Q: The target is Methylated-DNA-[protein]-cysteine S-methyltransferase DNA binding domain-containing protein, from bacteria.

Target sequence: MNPQHAAFIAIVRTIPPGWVMSYGQVARAAGLPRHARRVGVALKQLPEGEEAPWWRVVSGEGRISARGLDGSDDLQRVLLQHEGVQFSAEGRIDLRRFAWG

Starting nanobody, numbered sequentially: QVQLVESGGGLVQAGGSLRLSCAASGFTSSIKFLAWFRRAPGKEREFVAAILNGRGTKFYTDSVKGRFTISRDHAKNTVSLQMNSLRPEDTAVYYCAAMTLYEDFDVPENFDYWGQGTRVTVSA

This is the structural model for those sequences.
């Protein structure tokens, strides 16, 4: 894992159950504030044996992203709801309530 | 349809270890979560561990974290539960279960397929 990706994953591992961070928050916390897009790449490329709560990272608007044909947005919603994160009728998470850090 | 068969239960002294296995067959590509539940005498089924099909993300109930490890062998279509540092309160019938939709993985009612169970007894 390259050092930049490792820095992002290390931050993601700090997010407790029931809390989220935005991609931008993760990038800033890792000391790479201009690299929010690279957080998403790091999470998508996470090796199968690596454990990190990737589902706890959301957009700056509190949305989970569609991830293509495998239904990953349904999975992310289920995992977050299991931890007590609430979605509005429009599918947004209130980051004032649920953002970590 | 999916069929699940557990094995590996038995009698063990406290502090010991056991490895449970669950062989999955049939239409296994439909499975989203594989999980272990347990039922102690006189109690309801409780969640023990789950593994996400695909990425292999693992989830555990708090009382087993650090002692139990769920794992999956794709080549053999098996899910396993390595149980270390066993305690008398781990005594139960352990059930393998499969869920074909993304639902809460610690709710037994969300699981579509169940094994017959394997008994684990942990003596003091």
């Amino acid at each position: 894992m390259n050092p930049q990706h490792a820095a992002f994953i290390a931050i993601v591992r700090t997010i407790p159950p029931g809390w989220v961070m935005s991609y931008g928050q993760v990038a800033r916390a890792a000391g790479l504030p201009r690299h929010a897009r690279r957080v998403g790449v790091a999470l998508k490329q996470l090796p199968e044996g690596e454990e990190a709560p990737w589902w706890r990272v959301v957009s700056g608007e509190g949305r989970i992203s569609a991830r293509g044909l495998d239904g990953s947005d349904d999975l992310q919603r289920v995992l977050l709801q299991h931890e007590g994160v609430q979605f509005s009728a429009e599918g947004r998470i209130d980051l004032r309530r649920f953002a970590w850090g | 349809q999916v069929q699940l068969v557990e094995s590996g239960g038995g009698l063990v002294q406290a502090g010991g270890s056991l490895r449970l296995s669950c062989a999955a067959s049939g239409f296994t590509s439909s499975i989203k979560f594989l999980a272990w539940f347990r039922r102690a005498p006189g109690k309801e089924r409780e969640f023990v561990a789950a593994i996400l099909n695909g990425r292999g993300t693992k989830f555990y109930t708090d009382s087993v974290k650090g002692r139990f490890t769920i794992s999956r062998d794709h080549a053999k279509n098996t899910v396993s539960l390595q149980m270390n540092s066993l305690r008398p309160e781990d005594t139960a019938v352990y059930y393998c279960a499969a869920m074909t939709l993304y639902e809460d993985f610690d709710v037994p009612e969300n699981f579509d397929y169940w094994g017959q169970g394997t008994r684990v007894t942990v003596s003091a």

A: All structures and binding effects discussed here are computed predictions rather than laboratory measurements.

Q: The first variant is G56->R/F59->H. Binder G56 has no steady target contact, while F59 rests against the target's W55 and L79. What happens?

A: It ranks lower than the start, with no reliable pose. Polar histidine may suit that hydrophobic patch poorly, though either substitution could be responsible.

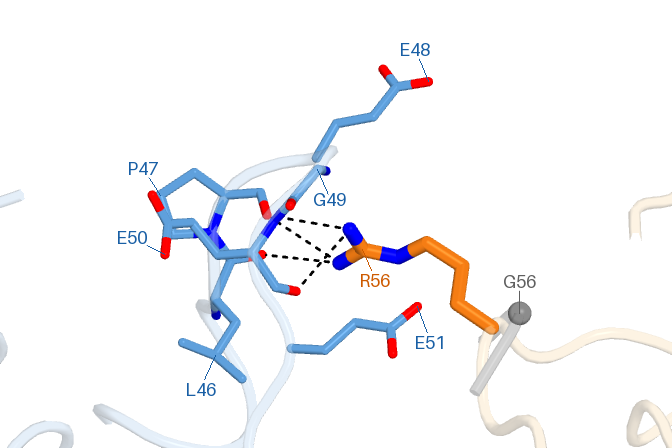
G56->R near target residues L46 to E51, with the old side chain gray, the new one orange and the target blue. Dashes in these pictures mark polar contacts in a single prediction; the discussion ignores those that don't recur across predictions.

Q: What about F33->D/R55->I/G56->A/Y102->A? Binder F33 and Y102 touch target L75, and R55 lies against target W54.

A: The predicted effect is negative, and the binder's placement is uncertain. Removing aromatic rings around target L75 and introducing a charge there is a plausible cause.

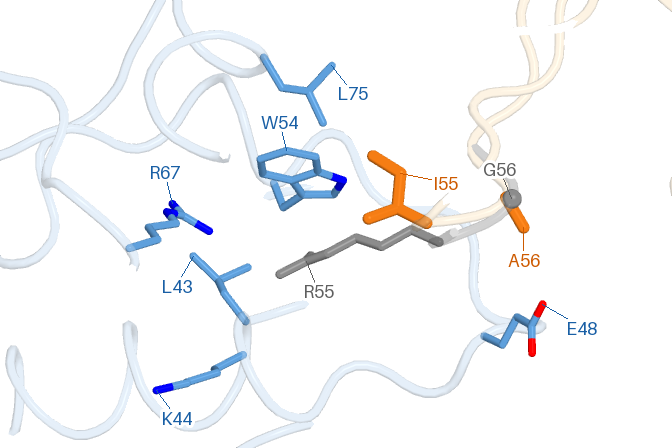
R55->I/G56->A laid onto the earlier pose, near target W54, R67 and L75.

Q: In CDR3, D104 grazes target V78 and H82, and D106 packs against H82. How does D104->G/D106->L fare?

A: It is less likely to bind, by the model, so the start remains the running best. No dependable pose emerges, but the aspartates may suit the histidine's surroundings.

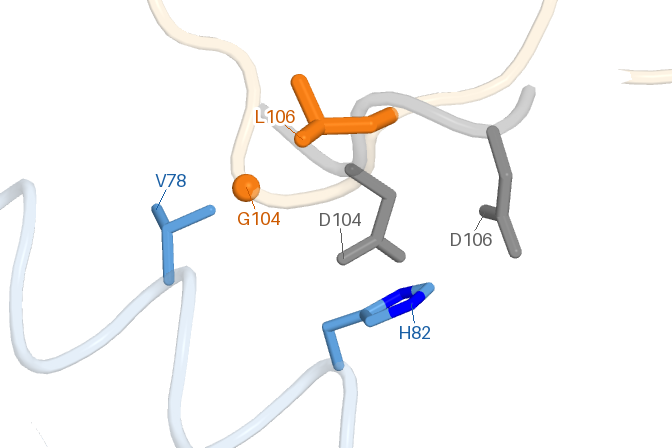
D104->G/D106->L laid onto the earlier pose, beside target V78 and H82.

Q: And L101->E/E103->R? Binder L101 has no steady contact, and E103 only brushes target V78.

A: This ranks higher and becomes the running best. Contacts at both positions stay as they were, but binder D104 gains a hydrogen bond to target H82, suggesting an indirect effect on the loop's shape.

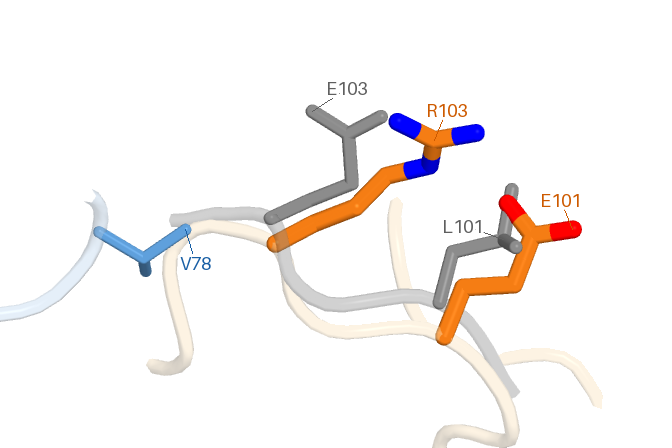
L101->E/E103->R with target V78.

Q: Next is L52->N/R55->F/T57->L/Y102->M. Binder L52 and Y102 touch target L75. In the running best, R55 lies against target W54 and hydrogen-bonds to the target backbone at G49 and L69, while T57 hydrogen-bonds to W54 and touches target W55.

A: The combination is predicted to strengthen binding and is carried forward. F55 packs against target W54, S72 and L75, and M102 against target D74, L75 and V78. N52 still touches L75, and L57 still touches W55. The hydrogen bonds from positions 55 and 57 disappear. Elsewhere, binder D104 settles against target H82, and binder F59 leaves target W55. Broader hydrophobic packing on these helices may outweigh the lost bonds, but no single substitution can take the credit.

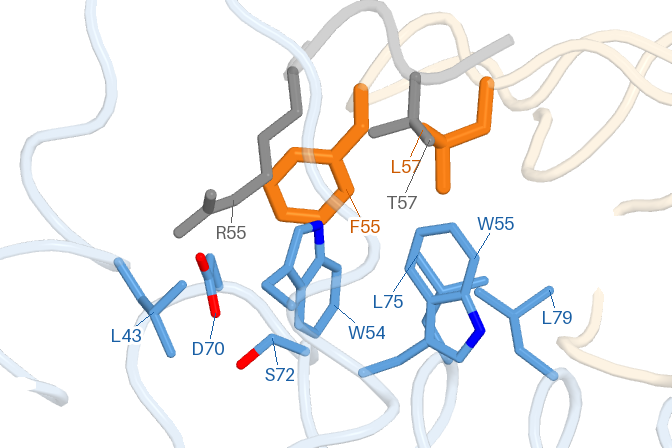
R55->F/T57->L among target W54, W55, S72 and L75.

Q: Binder D104 now both packs against and hydrogen-bonds to target H82, which D106 only grazes. What does D104->G/D106->N do?

A: The predicted effect is strongly negative. G104 merely brushes target V78, N106 still grazes H82, and binder F105 loses its packing on target L79. Losing the hydrogen bond probably matters, and glycine may loosen the loop.

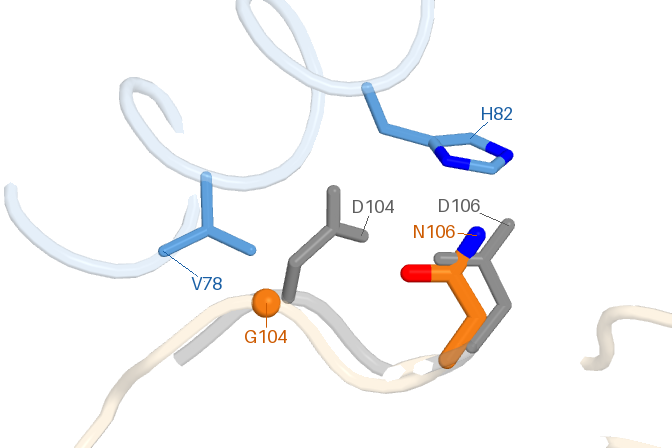
D104->G/D106->N beside target V78 and H82.

Q: How about F59->M/M102->V/F105->N/D106->N? Binder F59 touches target L79, M102 covers target D74, L75 and V78, F105 spans target L79 and H82, and D106 skims H82.

A: It ranks far lower, without a trustworthy pose. Giving up two aromatic rings and shortening the methionine probably strips much of the packing from this target helix.

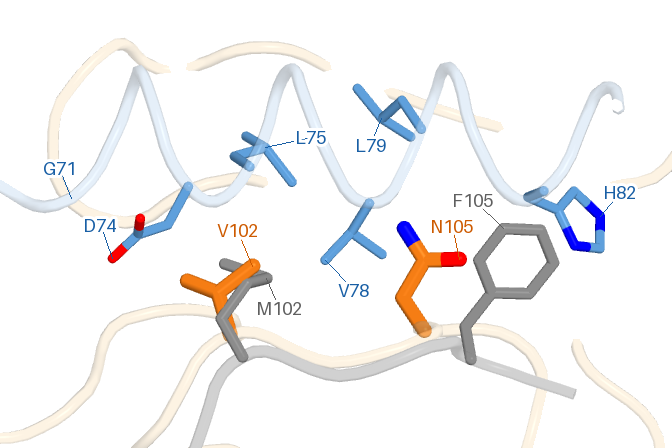
M102->V/F105->N along target D74, L75, V78, L79 and H82.

Q: What if only those phenylalanines change, the ones covering target L79 and H82, as F59->V/F105->S?

A: That variant is much less likely to bind, by the model, and cannot be placed confidently. Valine and serine are probably too small to fill the space the rings occupy.

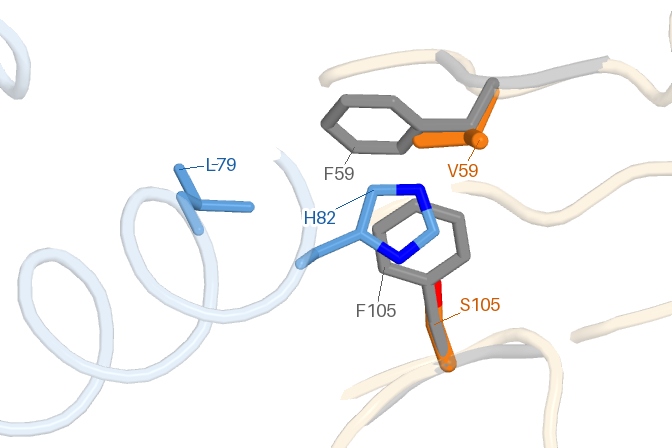
F59->V/F105->S laid onto the earlier pose, with target L79 and H82.

Q: Binder N53, in CDR2, has no steady target contact. What comes of N53->D?

A: The predicted effect is positive, making this the new running best. D53 has no steady contact either, so the contacts do not explain the gain.

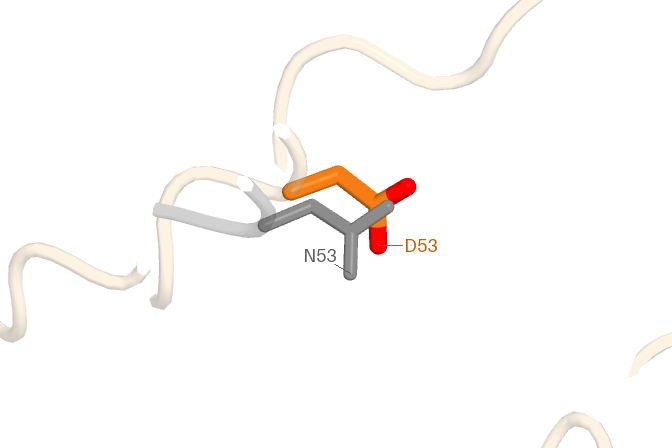
N53->D, with no target residue close enough to be drawn.

Q: Binder N52 touches target L75, and F59 touches target L79. How does N52->I/F59->V compare?

A: It is predicted to weaken binding greatly, and its pose is unresolved. Both variants containing V59 fare badly, hinting that the ring matters, although branched I52 may also fit poorly.

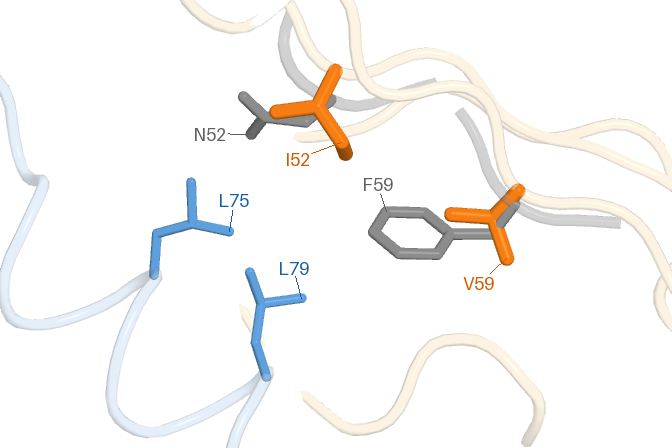
N52->I/F59->V laid onto the earlier pose, near target L75 and L79.

Q: What about D104->K alone, at the binder residue that hydrogen-bonds to target H82?

A: It ranks far below the running best. K104 only skims target V78 and Q81, and new packing of binder F105 on V78 does not compensate. Lysine is long, positive and unable to accept a hydrogen bond, which probably makes it a poor partner for H82.

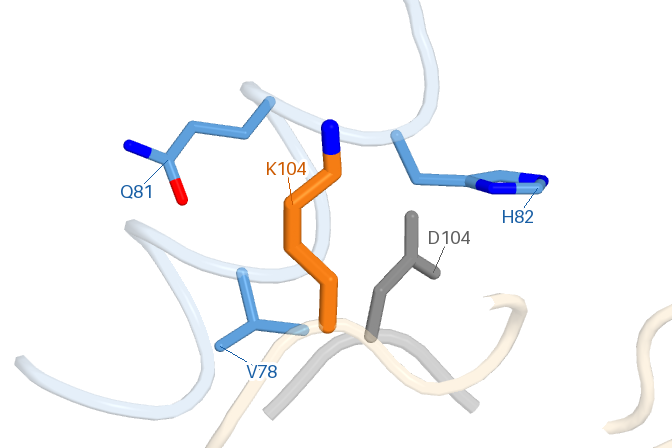
D104->K near target V78, Q81 and H82.

Q: Next comes F33->W/F59->W/D104->L/D106->T. Binder F33 touches target L75, F59 touches target L79, and D104 bonds to target H82, which D106 grazes.

A: By the model, it is far less likely to bind. Yet the tryptophans reach further: W33 touches target L75 and L79, and W59 touches target W55, L79 and H82. T106 still grazes H82, while L104 packs against it without a hydrogen bond. The extra hydrophobic contact apparently cannot make up for the aspartates, or the larger rings carry a cost of their own.

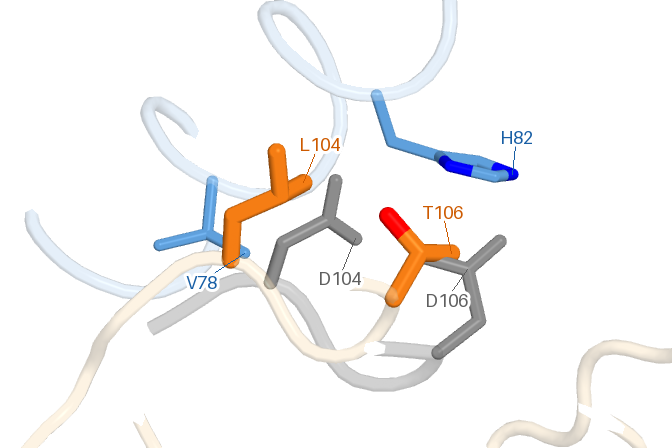
D104->L/D106->T beside target V78 and H82.

Q: Binder F105 lies across target L79 and H82. What does F105->T do by itself?

A: The predicted effect is large and negative, with no reliable pose. This isolates position 105: as with asparagine and serine, a small polar side chain seems unable to replace the ring's broad surface.

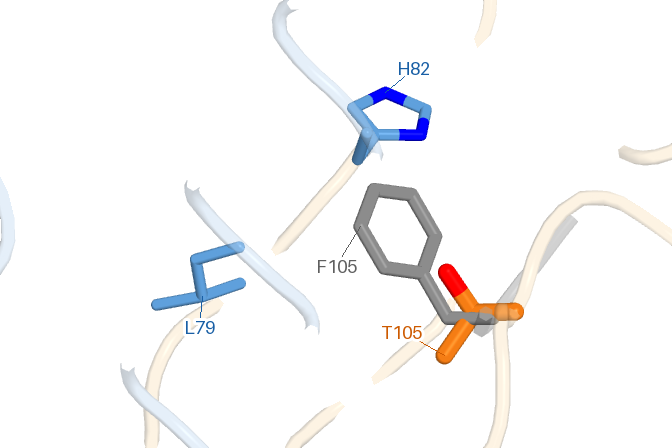
F105->T laid onto the earlier pose, with target L79 and H82.

Q: And D106->G, where the binder's aspartate only brushes target H82?

A: It ranks much lower. G106 still brushes H82, and binder L57 and F59 even gain packing on target W54 and W55, respectively, so the contacts do not account for the drop. Aspartate may contribute through charge or loop shape.

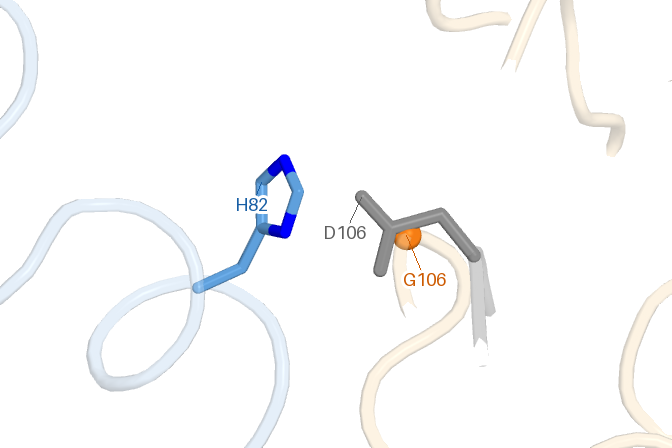
D106->G beside target H82.

Q: What of F55->L/F59->Y/R103->V/D104->K? Binder F55 sits against target W54, S72 and L75, F59 meets target L79, R103 grazes target V78, and D104 bonds to target H82.

A: Binding is predicted to weaken sharply, and no convincing pose appears. D104->K is very costly alone, so this says little about the other substitutions.

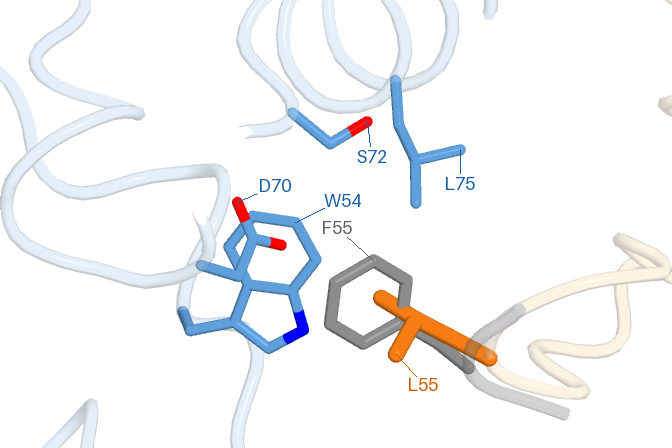
F55->L among target W54, D70, S72 and L75.

Q: How does N52->V/M102->T/R103->M/D104->N do? Binder N52 touches target L75, M102 covers target D74, L75 and V78, R103 skims V78, and D104 bonds to target H82.

A: It ranks far lower. V52, T102 and M103 keep the same partners, but N104 leaves H82 and only brushes target V78 and Q81. Asparagine resembles aspartate in shape, so the charge may matter, though the accompanying substitutions leave that uncertain.

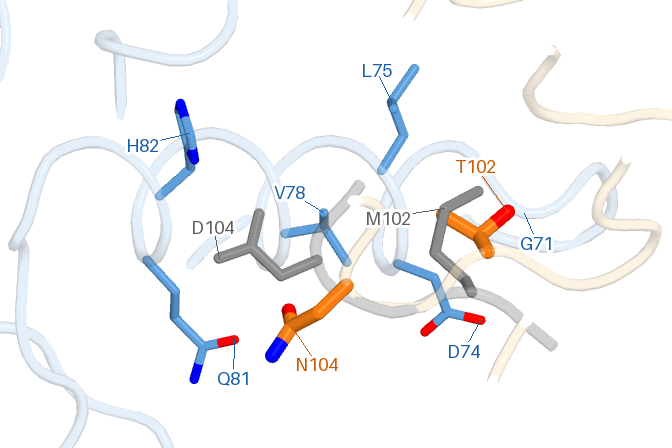
M102->T/D104->N along target D74, L75, V78, Q81 and H82.

Q: And D104->P, replacing that same partner of target H82?

A: The predicted effect is strongly negative. P104 makes only glancing contact with target V78. Proline's side chain cannot hydrogen-bond to H82, and its ring may also distort the loop.

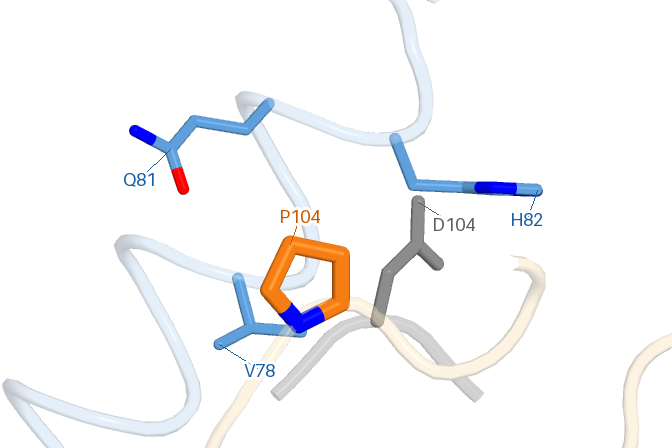
D104->P near target V78, Q81 and H82.

Q: Which design is best overall?

A: The one carrying L52->N/N53->D/R55->F/T57->L/L101->E/Y102->M/E103->R. It ranks far higher than the start, and its interface is predicted with moderate confidence.

Its sequence: QVQLVESGGGLVQAGGSLRLSCAASGFTSSIKFLAWFRRAPGKEREFVAAINDGFGLKFYTDSVKGRFTISRDHAKNTVSLQMNSLRPEDTAVYYCAAMTEMRDFDVPENFDYWGQGTRVTVSA

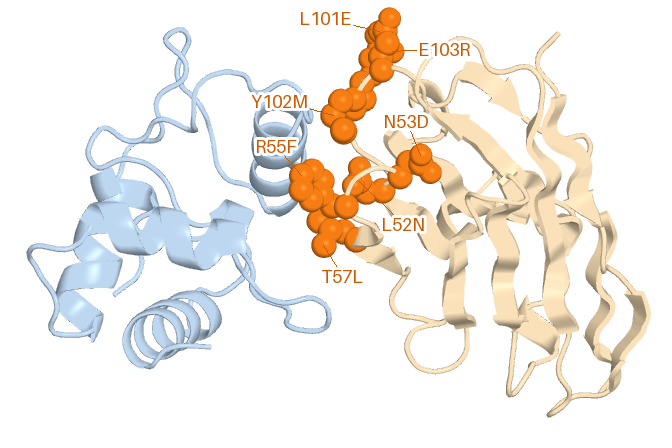
The whole final complex, with the target pale blue, the binder pale orange and side chains that differ from the start as orange spheres.

Q: What does this target want from a binder?

A: The predictions favor hydrophobic cover along its helices, with a polar anchor at H82. Binder F33, N52, F55 and M102 gather around target L75, while F55 and L57 meet target W54 and W55. Nonpolar side chains at binder positions 55, 57 and 102 are favored as a group, together with N52. Binder F59 and F105 cover target L79, and D104 hydrogen-bonds to target H82.

Single substitutions give the clearest support for an aromatic ring at binder position 105 and aspartates at 104, 106 and 53, even though the last two have little or no target contact. Keeping F59 looks prudent, although it never changes alone. The predictions argue against shrinking the rings over target L79, removing the aspartates flanking F105, or trading the H82 hydrogen bond for more hydrophobic bulk.